# Fitting a helical minibinder to an ArsR family regulator

The surface covered in this design is largely helical, and it combines aromatic and aliphatic side chains from near both ends of the target chain with a scattering of charged ones. It belongs to an ArsR family transcriptional regulator from Microbacterium, of which the sequence below may be a single domain. The binder has 89 residues and meets the target with two helices.

Target sequence: MSAHEDKDESDDLVFKALASATRRRILDILKAESCSTGRLCEQFPDLDRTTVLQHLRVLERAELVTGRRVGRERRLALAPLPIKRIHDRWIGEYARAAVELLDSL

Starting binder: EEEEESSSGRRRRIRKKIYKLLSAVKYNERKFEEVFANFLFNLEEEAGEEEEEEEEEEEEIEDALELYQLFMSQYNSFKRVLRAILKLL

The predicted pose of the binder on its target:
Amino acid sequence: MSAHEDKDESDDLVFKALASATRRRILDILKAESCSTGRLCEQFPDLDRTTVLQHLRVLERAELVTGRRVGRERRLALAPLPIKRIHDRWIGEYARAAVELLDSL
Amino acid sequence: EEEEESSSGRRRRIRKKIYKLLSAVKYNERKFEEVFANFLFNLEEEAGEEEEEEEEEEEEIEDALELYQLFMSQYNSFKRVLRAILKLL
């Protein structure tokens, strides 16, 4: 599999993960503080626990959220590398070039 | 020693760099549109194959289009800034 095909498949998982207001809010919560699954579900009182868990599966497949067992709890944390990879691939290259150009003025 | 570049020659060189950067931004914008269109096509096919409510399906597509617009806004901003600099040269 070529490097470009791997990047496109990885990007698709991230695009799917980010294409939900609920999932973006989950990421914002975890960006501020890691927390247990139970505490996260409390932030979405209008959603069933099963619905929140389905969102978490999408985020975990995109590698945007990681979980580890701490005692009886599963603690969730933001893993921001896939978002940085998307930004660097599609946006950041041009931001850096623009800065270099302005510095040469 | 090399000859000192004139103010006019410096502006011409900067103008050339800006045109090259604009071409690169437009090329990458087109590639992003292709990749994202394929993503949307696959997303719509998954929705059609799954037993999900039509309302949830529409929200997913709308959220994906919002994400698309965020990226396009960045490309438009890059192009707008570069064109503004060209007018000052």
């Amino acid at each position: 599999m070529s490097a470009h095909e791997d990047k496109d498949e990885s990007d698709d998982l991230v695009f799917k993960a980010l294409a939900s207001a609920t999932r973006r809010r989950i990421l914002d919560i975890l960006k501020a503080e890691s927390c247990s699954t139970g505490r996260l579900c409390e932030q979405f009182p209008d959603l069933d626990r099963t619905t929140v868990l389905q969102h978490l599966r999408v985020l975990e497949r995109a590698e945007l959220v990681t979980g580890r067992r701490v005692g009886r709890e599963r603690r969730l944390a933001l893993a921001p590398l896939p978002i940085k990879r998307i930004h660097d691939r599609w946006i950041g290259e041009y931001a850096r070039a623009a800065v270099e150009l302005l510095d040469s003025l | 020693e090399e000859e000192e570049e004139s103010s006019s020659g410096r502006r011409r060189r900067i103008r050339k760099k800006i045109y090259k950067l604009l071409s690169a931004v437009k090329y990458n914008e087109r590639k992003f549109e292709e990749v994202f269109a394929n993503f949307l096509f696959n997303l719509e096919e998954e929705a059609g194959e799954e037993e999900e409510e039509e309302e949830e399906e529409e929200e997913e597509i709308e959220d994906a289009l919002e994400l698309y617009q965020l990226f396009m806004s960045q490309y438009n901003s890059f192009k707008r800034v570069l064109r503004a600099i060209l007018k000052l040269l």

All structures and outcomes described here are computed, and none is measured. Each candidate carries one mutation in the binder and is compared with the best design so far.

## 1. L21V

In the starting design, L21 on the binder's first helix rests against target A97. The mutation to valine is predicted to be deleterious, and the candidate cannot be placed on the target with confidence. Valine is shorter than leucine and less suited to a helix, so either reach or helix stability could be responsible.

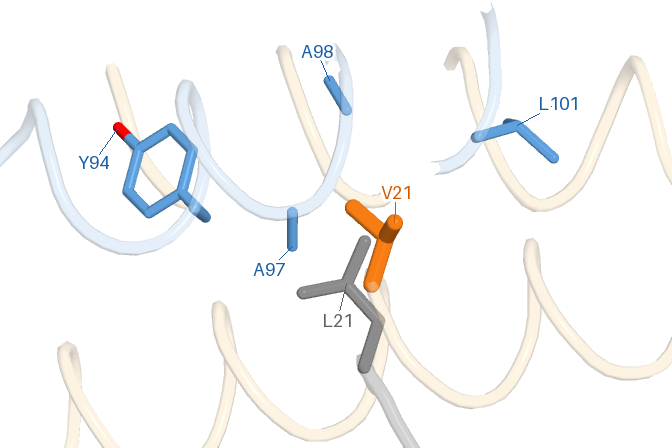
L21V near target Y94, A97, A98 and L101, with the old side chain in gray, the new one in orange and target residues in blue. The close-ups each come from a single predicted structure, whose polar contacts are dashed; the discussion ignores those that don't recur across predictions.

## 2. A64R

Binder A64, on the second helix, only grazes target A19. With arginine in its place, the candidate ranks worse. No reliable model of the complex emerges, so any explanation is tentative, but a long, charged side chain may find too little room here.

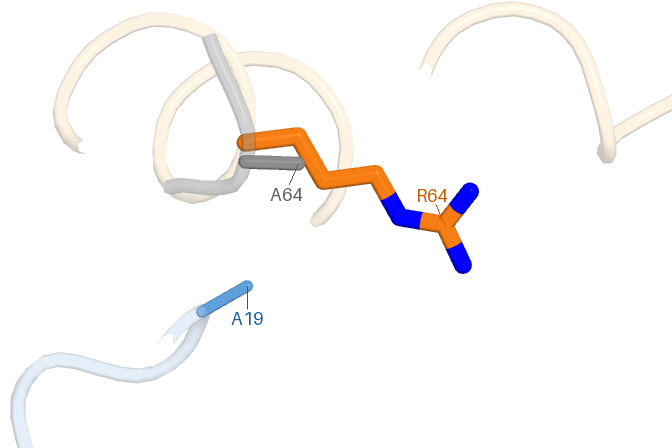
A64R beside target A19.

## 3. V35W

V35 of the binder's first helix lies against target W90. Tryptophan at this position is predicted to be harmful. The binding geometry again becomes uncertain, plausibly because the large indole ring does not fit a space suited to valine.

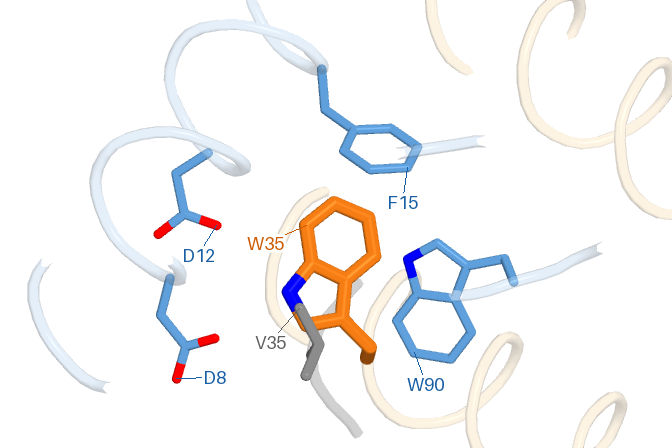
V35W with target D8, D12, F15 and W90.

## 4. D63G

Binder D63, on the second helix, contacts target A19 and S20 and forms a hydrogen bond to the backbone of A21. When it becomes glycine, predicted affinity rises sharply.

G63 makes only glancing contact with target A19 and R24. One helical turn away, however, binder E59 now settles against target S20 and hydrogen bonds to both that residue and the A21 backbone. Removing the aspartate may relieve crowding, or spare the cost of burying a charge, while the glutamate supplies similar polar contacts. The D63G candidate becomes the best design so far.

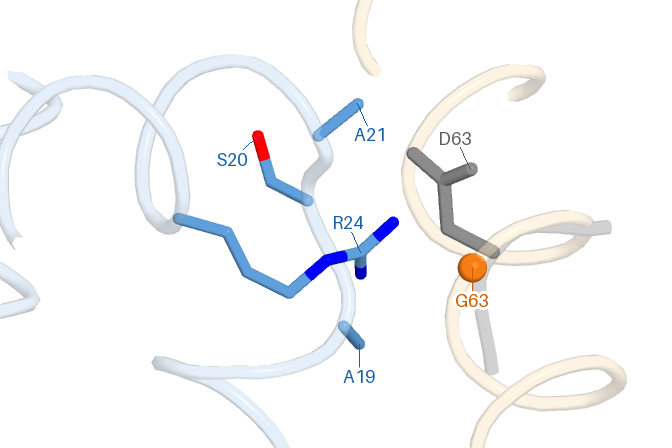
D63G with target A19, S20, A21 and R24.

## 5. F39W

The ring of binder F39, on the first helix, lies across target D12, F15 and K16. Enlarging it to tryptophan gives a candidate that ranks far worse.

W39 keeps these neighbors and also reaches target A19. Farther along the helix, binder R10 loses its hold on target S104 and L105, and the backbone of binder A24 loses a hydrogen bond to target Y94. The bigger ring may shift the whole helix, gaining a local contact at the expense of distant ones.

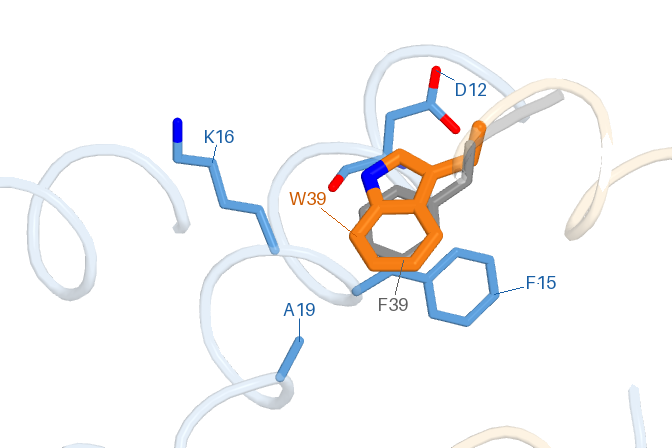
F39W with target D12, F15, K16 and A19.

## 6. F71L

From the second helix, binder F71 reaches into a hydrophobic cluster formed by target F15, I86, W90 and I91. The leucine version is inferior by the score. L71 retains only I91, and binder R10 no longer rests on target L105. Leucine is also hydrophobic, but it apparently lacks the broad face needed to span the cluster.

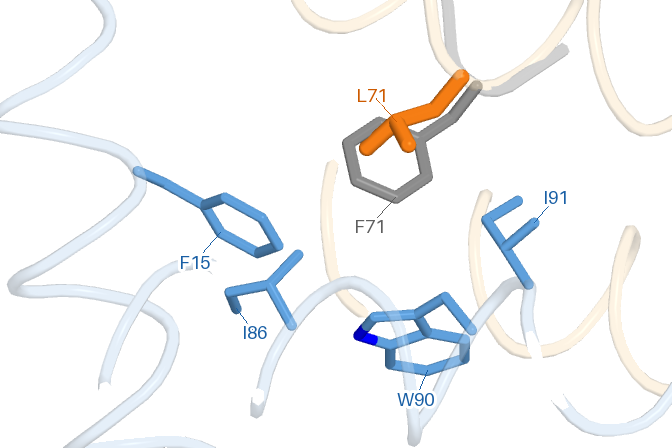
F71L among target F15, I86, W90 and I91.

## 7. E56Y

Binder E56, on the second helix, brushes past target T51 and H55. Replacing it with tyrosine is predicted to be neutral.

Y56 leans on target H55. Elsewhere, binder N28 gains a hydrogen bond to target Y94, while binder I85 parts from target L102. These changes may offset one another, or this peripheral position may simply matter little. The mutation is not carried forward.

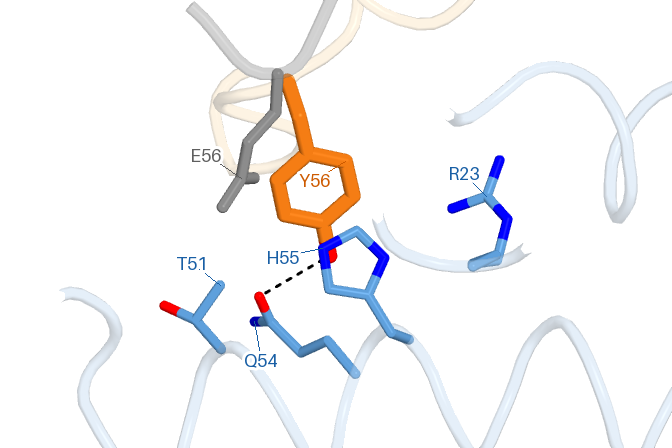
E56Y with target R23, T51, Q54 and H55.

## 8. F32M

In the best design so far, F32 of the binder's first helix sits against target W90. Predicted affinity falls steeply with methionine in its place.

M32 still touches W90, but other contacts rearrange. Binder K17 meets target L101, binder N28 hydrogen bonds to target Y94, and binder V35 trades target D8 for F15. Meanwhile binder R10 loses target L105, and binder F39 loses target D12. A rigid aromatic ring may seat this helix more precisely than a flexible methionine can.

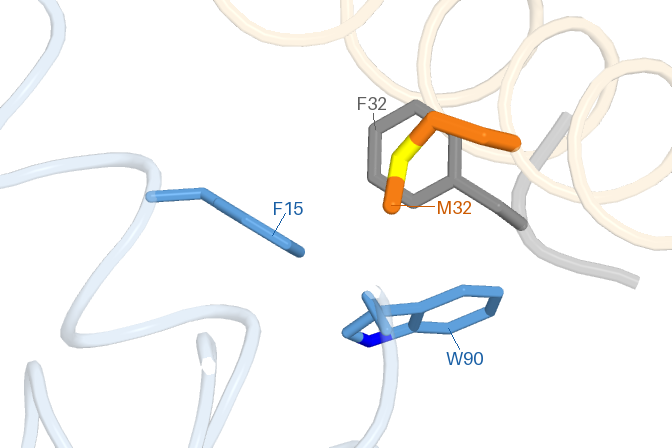
F32M with target F15 and W90.

## 9. E46M

Binder E46, late in the first helix, forms a salt bridge with target K16. Exchanging it for methionine is predicted to be beneficial.

M46 lies along target D12, L13 and K16. The lysine finds a new acidic partner in binder E52, while binder E50 pairs with target R61 and rests on V58. The likely advantage is that methionine adds nonpolar contact and avoids placing a negative charge beside target D12, without leaving K16 unpaired. The best design so far now carries both D63G and E46M.

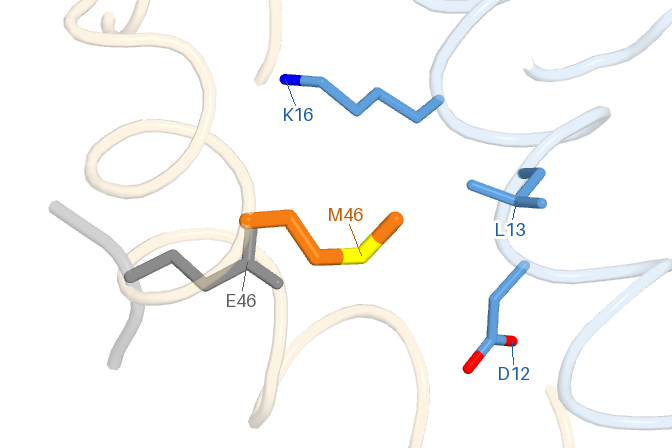
E46M with target D12, L13 and K16, the old binder superimposed on the new pose.

## 10. G63D

Binder G63 makes only light contact with target A19 and R24, and this mutation restores the original aspartate in the presence of M46. The candidate is markedly inferior by the score.

D63 recovers its contacts with target A19 and S20 and its hydrogen bond to the A21 backbone. Binder K17 also gains target L101, but binder M46 comes away from target D12, L13 and K16. Glycine thus outranks aspartate with either residue at position 46, which suggests that the aspartate's bulk or charge costs more than its hydrogen bond returns.

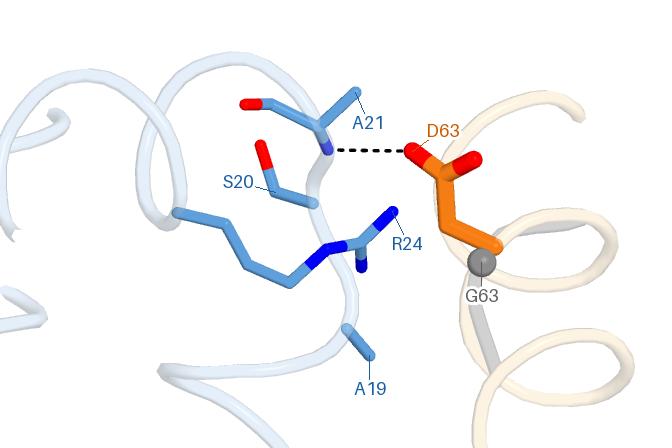
G63D with target A19, S20, A21 and R24.

## 11. V25L

V25, on the binder's first helix, presses against target Y94. Lengthening it to leucine is predicted to be harmful. L25 still meets Y94, whereas the distant binder M46 loses target D12, L13 and K16. The extra length might nudge the helix out of place, although the local contacts do not explain the result.

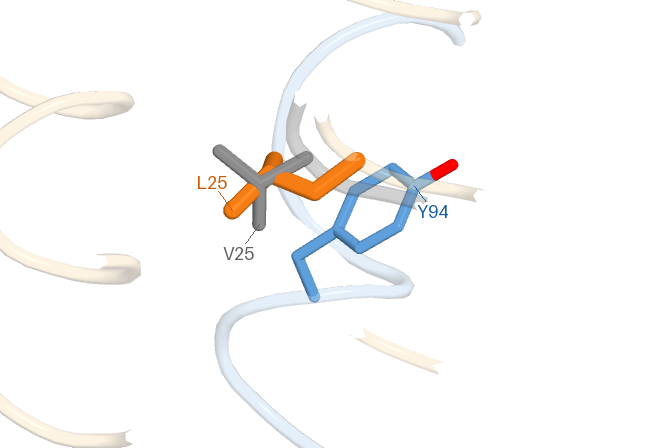
V25L against target Y94.

## 12. F39W

Binder F39 still covers target D12, F15 and K16, and tryptophan is now tried there with M46 present. The mutation is predicted to be strongly deleterious. This time the complex has no dependable predicted arrangement. The same outcome in both backgrounds suggests that the site accommodates a phenyl ring much more readily than an indole.

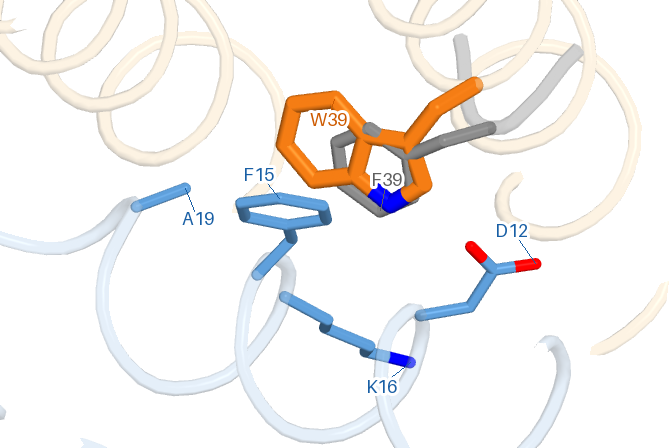
F39W, in the binder carrying M46, with target D12, F15, K16 and A19.

## 13. E59L

Binder E59, on the second helix, lies against target S20 and hydrogen bonds to S20, T22 and the backbone of A21 and T22. With leucine here, predicted affinity falls a long way.

L59 merely skims target A19. Binder M46, E50 and E60 also lose packing against target L13, V58 and K16, respectively. The exposed backbone NH groups at the start of a helix are natural partners for a carboxylate, and target A21 and T22 appear to offer such a site. A leucine side chain cannot accept those hydrogen bonds.

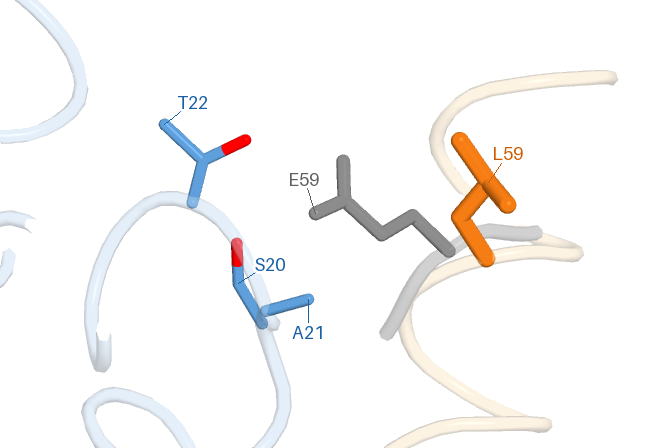
E59L with target S20, A21 and T22.

## 14. E60I

Neighboring binder E60 lies against target K16 and R23 and forms salt bridges with both. The isoleucine candidate ranks much worse. I60 touches target S20 instead, and binder M46 loses target D12, L13 and K16. Removing the negative charge from between these basic side chains is the probable cause.

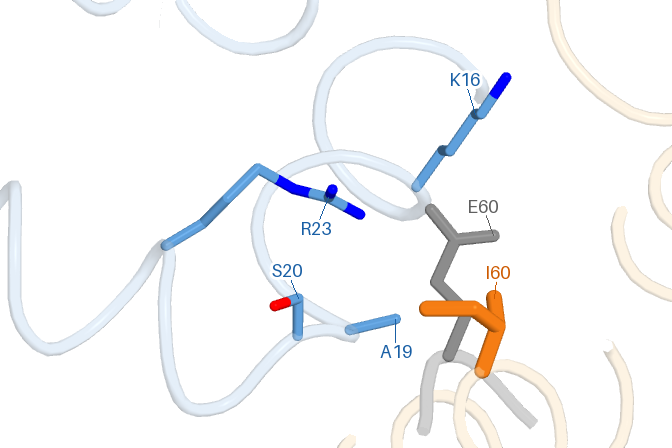
E60I with target K16, A19, S20 and R23.

## 15. A24G

Binder A24, on the first helix, has no consistent contact with the target. Trimming it to glycine is predicted to be deleterious.

The backbone of G24 hydrogen bonds to target Y94, but binder M46 again separates from target D12, L13 and K16. Glycine tends to destabilize helices, and here it removes no evident obstacle in return. The M46 contacts disappear after such varied mutations that they may simply be fragile, so their loss is weak evidence of a cause.

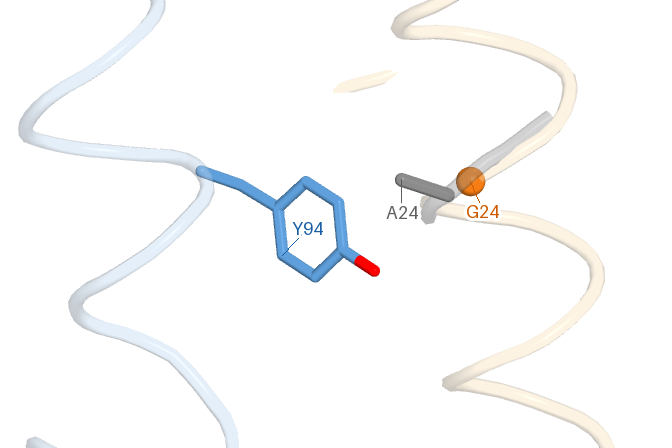
A24G beside target Y94.

## 16. Y75F

Y75, on the binder's second helix, rests on target I91 and hydrogen bonds to the backbone of W90. Phenylalanine, which differs only in lacking the hydroxyl group, is inferior by the score.

F75 is only loosely in touch with target W90 and I91. Binder M46 also loses target D12 and L13, and binder E50 loses target V58. The hydroxyl probably both satisfies a backbone carbonyl and holds the ring in position.

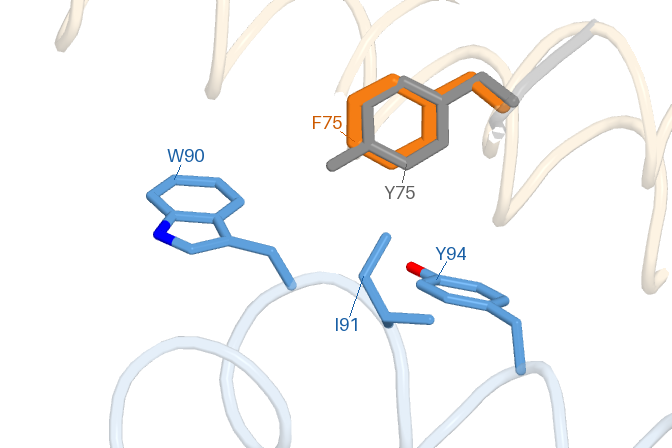
Y75F with target W90, I91 and Y94.

## 17. E60W

Here tryptophan replaces binder E60, the salt bridge partner of target K16 and R23. The mutation is predicted to be very harmful.

W60 scarcely reaches target A19, while binder M46 loses target D12 and L13 and binder E50 loses target V58. An indole can in principle interact with cations, but no such pairing appears. Since isoleucine and tryptophan differ greatly in shape yet both rank far below glutamate, the missing charge is the simplest explanation.

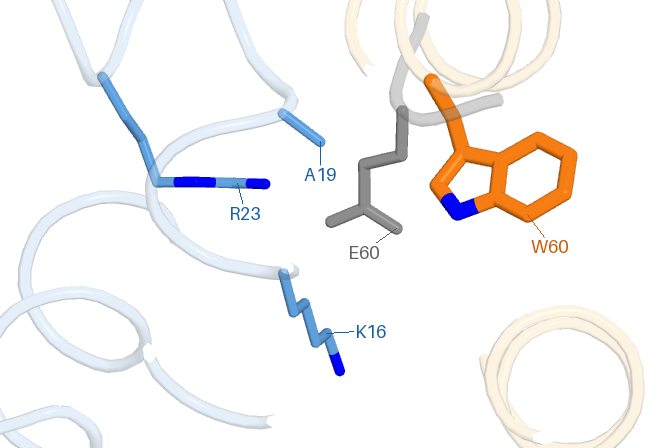
E60W with target K16, A19 and R23.

## The resulting design

The overall best is candidate 9, which carries D63G and E46M. It ranks far better than the starting design, and its interface is predicted with confidence.

Final binder: EEEEESSSGRRRRIRKKIYKLLSAVKYNERKFEEVFANFLFNLEEMAGEEEEEEEEEEEEIEGALELYQLFMSQYNSFKRVLRAILKLL

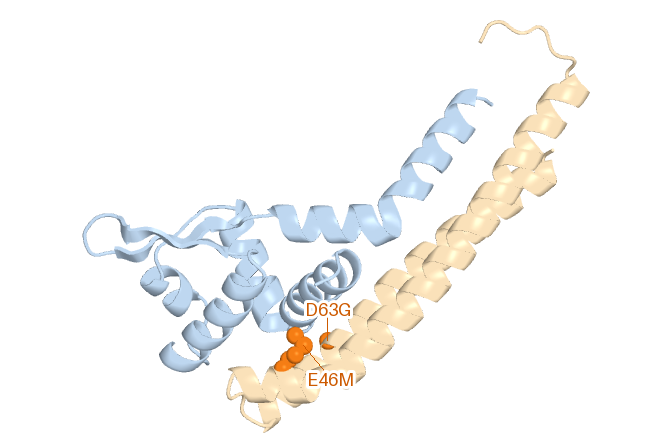
The whole final complex, with the target in pale blue, the binder in pale orange and the side chains that differ from the start as orange spheres.

## What this target wants from a binder

The predictions favor a closely fitted aromatic core over target F15, I86, W90 and I91. In the binder, this means phenylalanine at 32, 39 and 71, and tyrosine at 75, whose hydroxyl reaches the target backbone. Around target W90, Y94 and A97, binder V35, V25 and L21 rank above the alternatives tried. Binder I14, I18, F78 and I85 extend the hydrophobic contact along the target's C-terminal end, though their importance is untested.

On the polar side, the predictions favor well-placed carboxylates: binder E59 for target S20, A21 and T22, and binder E60 for target K16 and R23. Nearby, small residues are preferred, with glycine at binder position 63 and alanine at 64. Methionine at 46 is favored over glutamate beside target D12 and L13, in a model where other acidic residues pair with K16. Position 56 tolerates either glutamate or tyrosine.

The changes to avoid, by these predictions, are tryptophan at binder 35 or 39, loss of the ring at 32 or 71, hydrophobic residues at 59 or 60, aspartate at 63, arginine at 64 and glycine at 24. A new local contact is not enough to recommend a mutation, because the predicted benefit depends on how the whole interface fits afterward.